# Minibinder designs against a DUF86 domain-containing protein

The target was a DUF86 domain-containing protein from Candidatus Nomurabacteria.

Target sequence: MDILKTKIKLISENLPELKNTLPNSFEEFQRNSIFRSASERYFQLIVDSIIDCNQILIEQNNLEVGETYLKTFTNLIGKSIFPDDLLKKLANCVSTRNAIVHRYENIQLKREFEDIHLFLPLIEEYLKIISGKYL

Starting binder sequence: MKISKKTAILVLKIGLFEAGYRDEDVYDFVSEKYKKAEKEGKEPETEEDLLKLFEEVLKEYKKLQ

Backbone model:
Amino acid sequence: MDILKTKIKLISENLPELKNTLPNSFEEFQRNSIFRSASERYFQLIVDSIIDCNQILIEQNNLEVGETYLKTFTNLIGKSIFPDDLLKKLANCVSTRNAIVHRYENIQLKREFEDIHLFLPLIEEYLKIISGKYL
Amino acid sequence: MKISKKTAILVLKIGLFEAGYRDEDVYDFVSEKYKKAEKEGKEPETEEDLLKLFEEVLKEYKKLQ
Repeated sequence: MDILKTKIKLISENLPELKNTLPNSFEEFQRNSIFRSASERYFQLIVDSIIDCNQILIEQNNLEVGETYLKTFTNLIGKSIFPDDLLKKLANCVSTRNAIVHRYENIQLKREFEDIHLFLPLIEEYLKIISGKYL
Repeated sequence: MKISKKTAILVLKIGLFEAGYRDEDVYDFVSEKYKKAEKEGKEPETEEDLLKLFEEVLKEYKKLQ
């Protein structure tokens, strides 16, 4: 599907940019607002692309369409497209993405930093699986 | 790791945004300044190079306001 392949390629293109802009230390993440904002933008683009991929896969497989971004992950559980544990862990990125997009006053930068770093290998695994199946 | 054109332009735009410049022409201004550096073989390779370019871009943009 051209639309699905387009979304997969967006993840593939943006993941290196996230890794290149995301500081390796919390001190630098806190201090360097410009690179923090760049990494936040790439993280948002990646999560939104993953949500779009999940929605496309739900529709292509005639699965239950959920009303929330979280349900785009959970409604794929048990369908043998992705490991269930990957989907469960990666679903947590929605909370971090929402905190970034909505710019909650008093956002917890340390939690954000730690969460983005935690999600990196999960995003890599997701990309490897979906690329292998649909590209 | 070499900074991509996409990231350099994003960083320059974010920098002007944080300095209070949110005008419609910011993206075009930043893109033009990056293209000039690229044509002169002076594209930034490191974070330090990019921050130096940002300081020059910010100074030039302020003069036009």

All structures and binding effects here were computed, and only experiments could confirm them.

Design 1. Alanine in place of the binder's Val11 ranked lower than the starting sequence, which remained the baseline. The mutation trimmed a hydrophobic side chain in the first helix. Neither sequence had a reliable placement on the target, so no contacts could explain the difference.

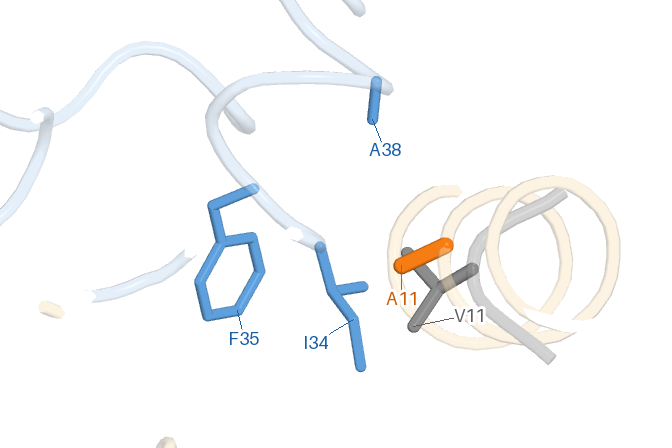
Alanine in place of Val11 near target Ile34, Phe35 and Ala38, with the old side chain gray, the new one orange and target residues blue. In every panel, a dashed line is a polar contact in that particular model; the discussion ignores those that don't recur across predictions.

Design 2. Glutamate in place of Lys6 was computed to be unfavorable and was dropped. It reversed a charge early in the first helix, but with the binding mode still uncertain, the effect could not be traced to a target residue.

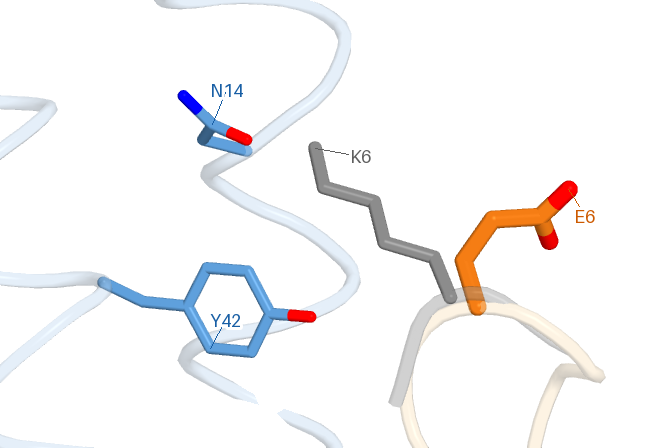
Glutamate in place of Lys6, with target Asn14 and Tyr42.

Design 3. With asparagine in place of Glu18, predicted binding was essentially unchanged, and the baseline stayed. Replacing this first-helix acid with a shorter, neutral amide left the binder's placement unresolved.

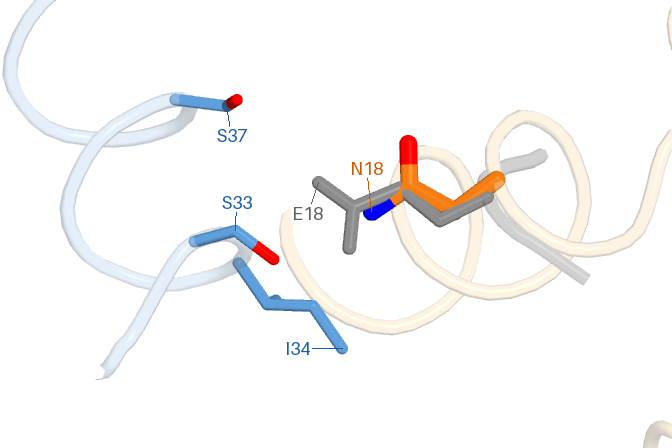
Asparagine in place of Glu18, with target Ser33, Ile34 and Ser37.

Design 4. Tryptophan in place of Thr7 came out behind in the prediction and was not kept. A small hydroxyl-bearing side chain in the first helix became a bulky aromatic one, and no dependable interface emerged to show why this fared worse.

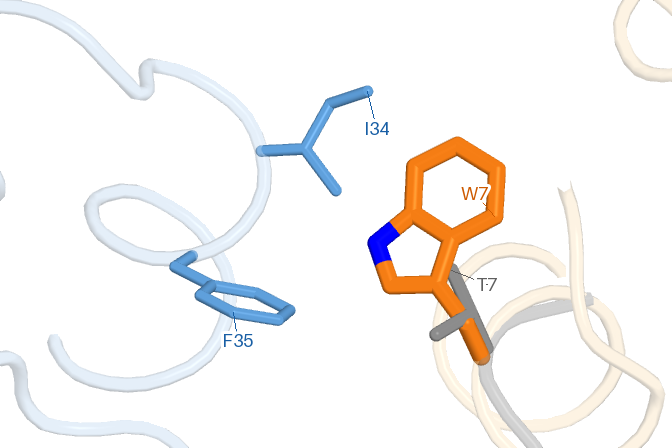
Tryptophan in place of Thr7, with target Ile34 and Phe35 and the old binder laid onto the new pose.

Design 5. Threonine in place of Glu18 also ranked lower and was discarded. Threonine is short and branches next to the backbone, which tends to suit helices poorly, though there were no trustworthy contacts to support an explanation.

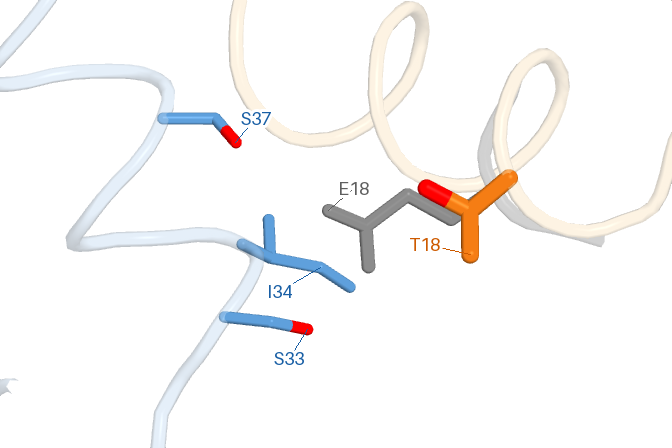
Threonine in place of Glu18, with target Ser33, Ile34 and Ser37.

Design 6. Glutamine in place of Glu18 improved predicted binding and became the baseline. The binder now had a well-defined position, with Gln18 hydrogen bonding to the target's Ser33, including its backbone, and to Ser37, while resting against Ser33 and Ile34. Glutamine probably suited this helical patch because it combines reach with an amide that can donate hydrogen bonds. Glutamate normally only accepts them, and asparagine and threonine are shorter.

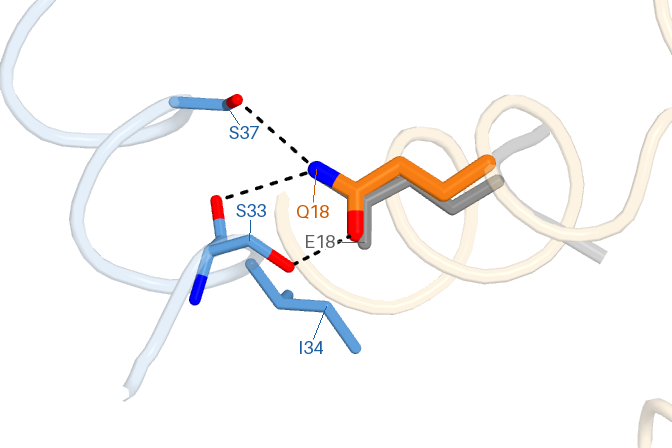
Glutamine in place of Glu18, with target Ser33, Ile34 and Ser37.

Design 7. Tyrosine in place of Phe54, in the third helix, ranked about level with the baseline and was not adopted. Phenylalanine had only grazed the target's Ile34, whereas tyrosine packed against it. The fuller contact brought no clear predicted gain.

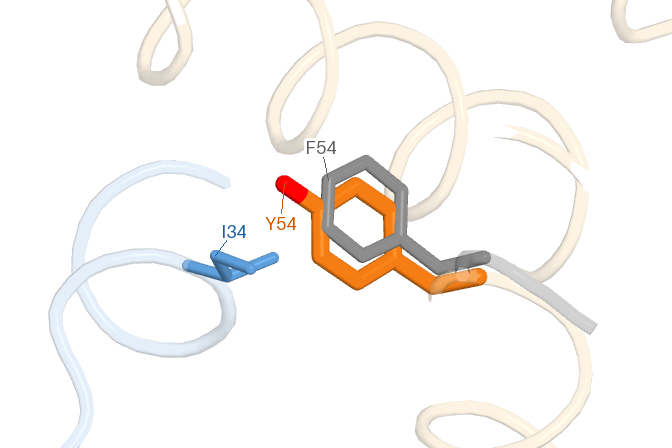
Tyrosine in place of Phe54, with target Ile34.

Design 8. Phenylalanine in place of Leu10 reduced predicted binding, so leucine stayed. From the first helix, Leu10 had nestled against the target's Ala38, Arg41 and Tyr42. With phenylalanine the placement became uncertain, suggesting that a larger, rigid ring fitted this spot less well.

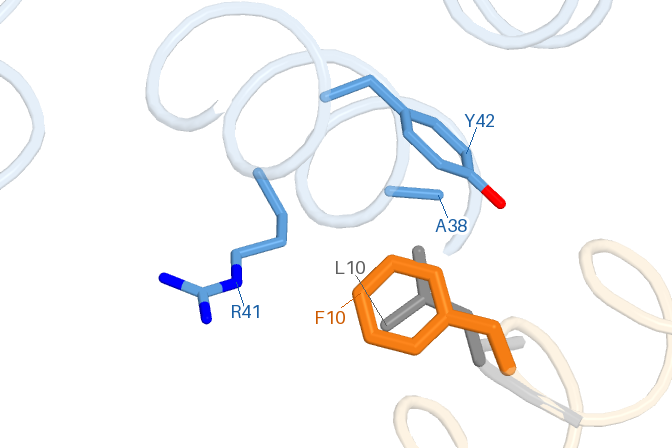
Phenylalanine in place of Leu10, with target Ala38, Arg41 and Tyr42.

Design 9. Alanine in place of Leu10, together with valine in place of Phe54, ranked far lower, and neither was kept. Both mutations removed hydrophobic bulk, and the binder no longer docked reliably. Leu10 had more to lose, lying against target Ala38, Arg41 and Tyr42 while Phe54 only brushed Ile34, but the two effects could not be separated.

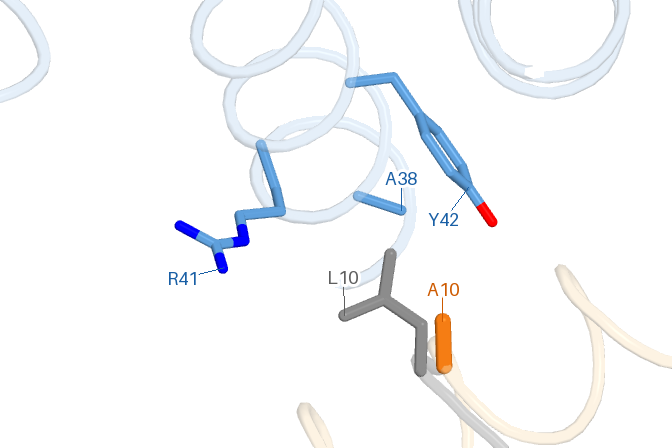
Alanine in place of Leu10, with target Ala38, Arg41 and Tyr42.

Design 10. Methionine in place of Gln18 was computed to be unfavorable and was set aside. The modelled interface became unreliable. Methionine has similar reach but cannot reproduce the amide's hydrogen bonds to target Ser33 and Ser37, so length alone appeared insufficient.

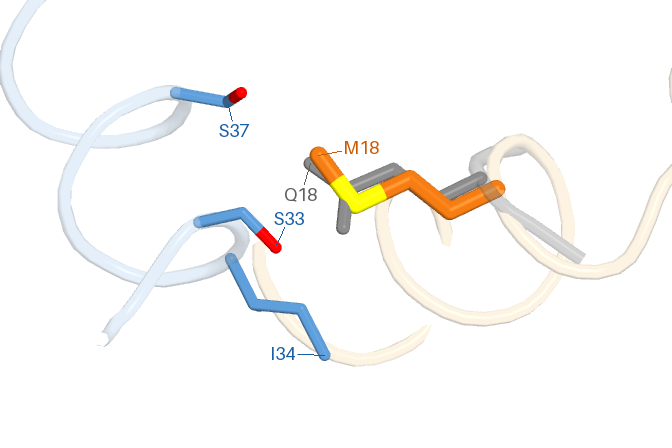
Methionine in place of Gln18, with target Ser33, Ile34 and Ser37.

Design 11. Valine in place of Leu50 came out ahead in the prediction and joined Gln18 in the baseline. Leucine had made marginal contact with the target's Phe35, and valine made no consistent contact at all. However, the binder's Leu51 now packed against Phe35, and its Phe54 against Ile34. The smaller side chain may have let the third helix settle closer to this hydrophobic pair.

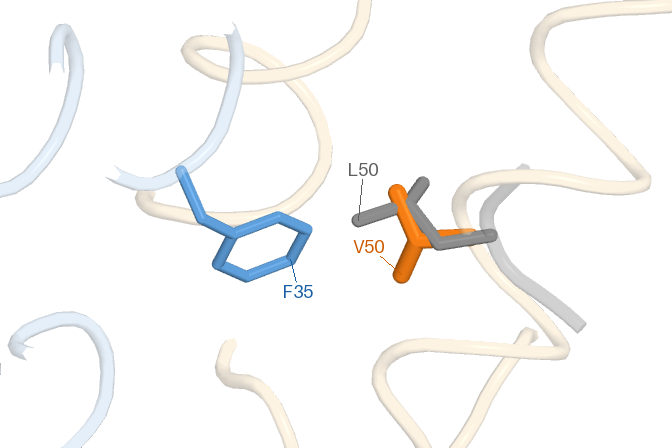
Valine in place of Leu50, with target Phe35.

Design 12. With lysine in place of Thr7, predicted binding was greatly reduced, and threonine was retained. Thr7 had hydrogen bonded to the target's Glu17 and Tyr42. Although lysine could in principle pair with Glu17, the binder lost its defined placement. The site seemed to need a compact polar group, consistent with the earlier tryptophan result.

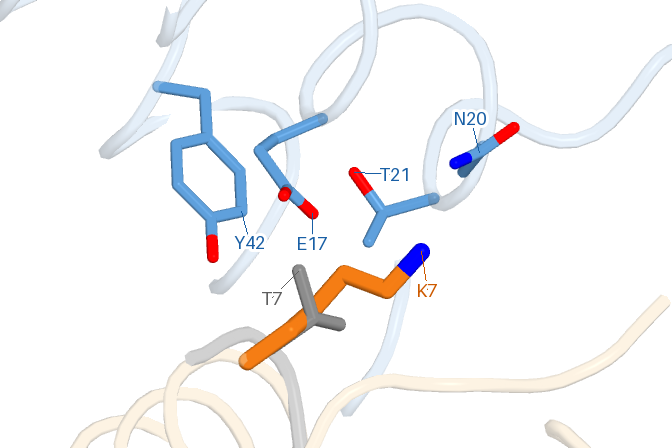
Lysine in place of Thr7, with target Glu17, Asn20, Thr21 and Tyr42.

Design 13. Isoleucine in place of Gln18 ranked far lower and was dropped. No credible binding mode remained. Like methionine, isoleucine offers no side-chain hydrogen bonds to target Ser33 and Ser37, and its shorter, branched shape may have added to the mismatch.

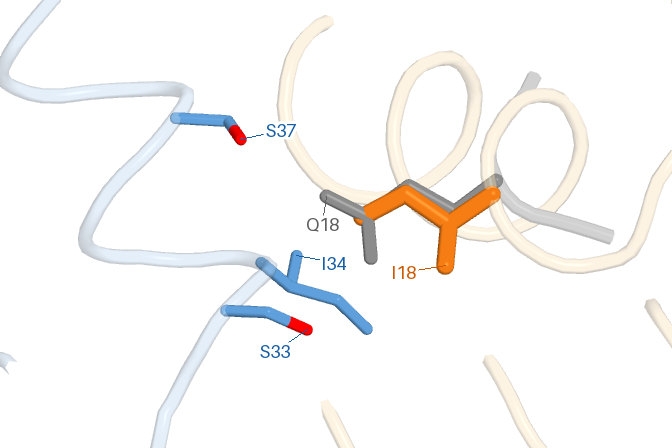
Isoleucine in place of Gln18, with target Ser33, Ile34 and Ser37.

Design 14. Arginine in place of Leu10 was computed to be strongly unfavorable, leaving the baseline as it was. Leucine's packing against target Ala38, Arg41 and Tyr42 gave way to an uncertain placement. A long, charged side chain probably fitted this largely nonpolar contact poorly, and Arg41 may also have repelled it.

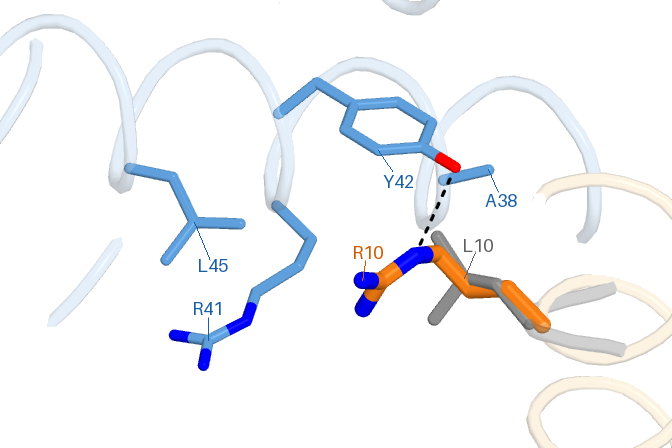
Arginine in place of Leu10, with target Ala38, Arg41, Tyr42 and Leu45.

Design 15. Alanine in place of Val11, combined with glutamine in place of Glu47, ranked far higher, and both entered the baseline. Glu47, in the third helix, had sat close to the like-charged Glu28 of the target. Gln47 removed that likely repulsion, kept the hydrogen bond to Asn32 and the packing on Phe35, and added hydrogen bonds to the backbone of Asn20 and Thr21. Val11 had touched target Ile34 and Phe35, while Ala11 touched only Phe35. New packing also appeared between binder Thr7 and target Tyr42, Val50 and Phe35, and Leu51 and Ile34, suggesting a snugger fit. Alanine alone had ranked lower in design 1, but on a different baseline, so neither mutation could be given the credit.

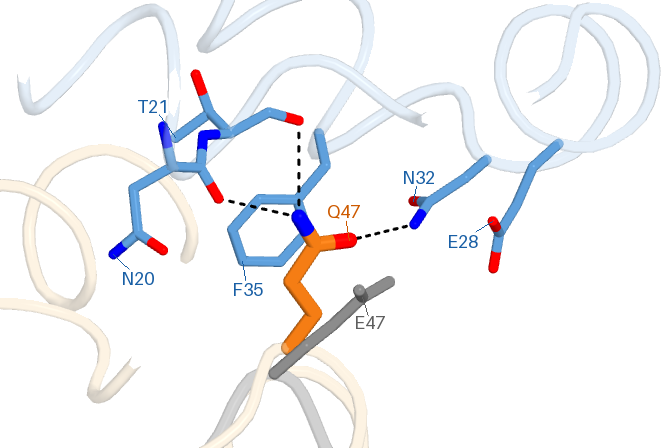
Glutamine in place of Glu47, with target Asn20, Thr21, Glu28, Asn32 and Phe35.

Design 16. Glycine in place of Ser4 came out behind in the prediction and was not carried forward. From the loop before the first helix, serine had hydrogen bonded to the target's Glu17. Glycine made no lasting contact, and binder Lys6 stopped packing against target Tyr42. The serine hydroxyl may have helped position the start of the helix.

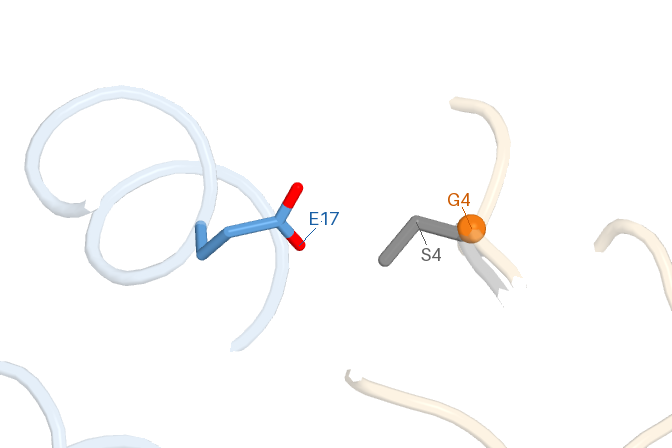
Glycine in place of Ser4, with target Glu17.

Design 17. Arginine in place of Ser4, with isoleucine in place of Leu10, sharply reduced predicted binding, and both were discarded. Arg4 formed a salt bridge with target Glu17 and a backbone hydrogen bond to Asn20, against which it and Thr7 now packed. But Ile10 lost leucine's contact with target Ala38 and only skimmed Tyr42. Binder Lys6 lost its contacts with Asn14 and Tyr42, and Thr7 its hydrogen bond to Tyr42. The helix seemed to have shifted away from Tyr42, through either mutation or both, at a cost the salt bridge did not offset.

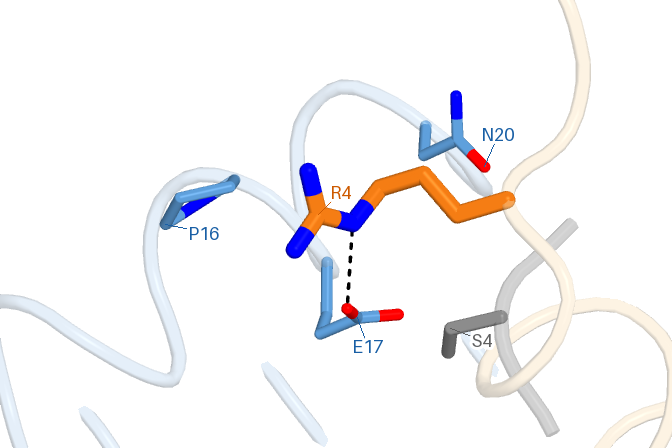
Arginine in place of Ser4, with target Pro16, Glu17 and Asn20.

Design 18. Serine in place of Thr7, plus histidine in place of Leu10, fell far behind in the prediction, and the baseline stood. His10 still lay against target Ala38 and Tyr42. Ser7 kept the hydrogen bond to Glu17 but left Tyr42 for Asn20. Binder Ile3 gained contacts with target Asn20 and Phe35, and Ser4 with Asn20, while Lys6 lost Asn14 and Tyr42, and Gln47 lost its hydrogen bond to Asn32. This suggested a similar drift away from Tyr42, attributable to neither mutation alone.

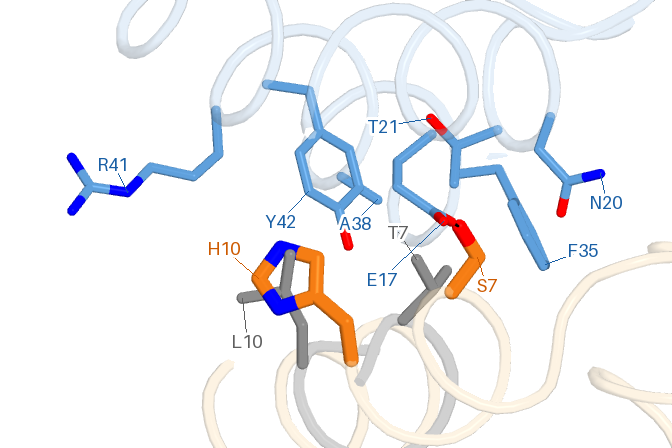
Serine in place of Thr7 and histidine in place of Leu10, with target Glu17, Asn20, Thr21, Phe35, Ala38, Arg41 and Tyr42.

Design 19. Threonine in place of Leu10 and methionine in place of Phe54 together ranked far lower and were not kept. Leucine's packing against target Ala38 and Tyr42 gave way to glancing contacts with Arg41 and Tyr42. Met54 only grazed Ile34, where phenylalanine had packed, and binder Lys6 came away from Tyr42. Looser packing from both helices probably explained the result, though their shares were unknown.

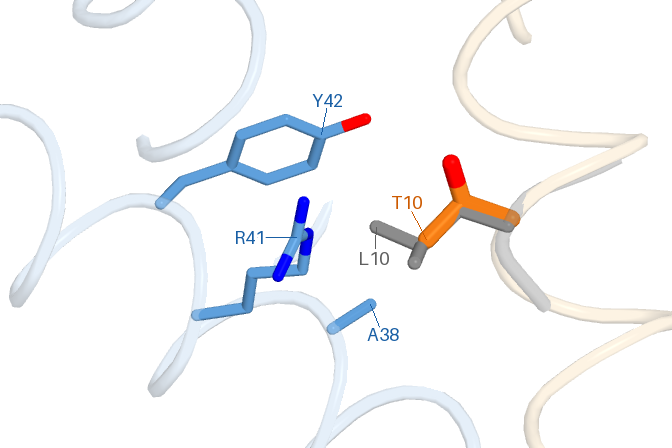
Threonine in place of Leu10, with target Ala38, Arg41 and Tyr42.

The best overall was design 15, which carried Ala11, Gln18, Gln47 and Val50. It ranked far higher than the start and had a confidently predicted interface.

Final binder sequence: MKISKKTAILALKIGLFQAGYRDEDVYDFVSEKYKKAEKEGKEPETQEDVLKLFEEVLKEYKKLQ

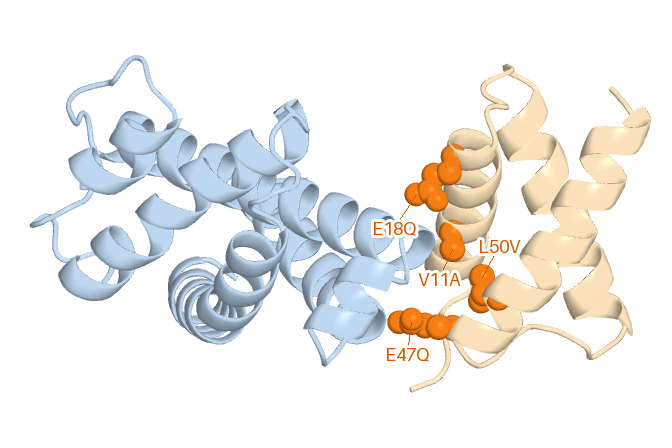
The final complex, with the target pale blue, the binder pale orange and side chains that differ from the start as orange spheres.

For this target, the predictions favored a hydrophobic center bordered by well-placed hydrogen bonds. Binder Leu10 covered target Ala38 and Tyr42, and Ile14, which was never varied, lay against Ile34, Ser37 and Ala38. Ala11, Val50, Leu51 and Phe54 gathered around target Ile34 and Phe35. Valine was preferred to leucine at position 50, tyrosine was tolerated at 54, and alanine at 11 was favored only in the design that also had Gln47.

At the edges, the predictions favored neutral polar side chains of the right length: glutamine at 18 for target Ser33 and Ser37, glutamine at 47 for Asn32 and the backbone of Asn20 and Thr21, serine at 4 for Glu17, and threonine at 7 for Glu17 and Tyr42. Binder Lys6 added contacts with target Asn14 and Tyr42. The predictions argued against long or bulky residues at 7, acidic, short or nonpolar ones at 18, glycine at 4, and probably an acid at 47 beside target Glu28. Every design that replaced Leu10 ranked lower, and so did those that gained contacts near target Asn20 while loosening their hold on Tyr42.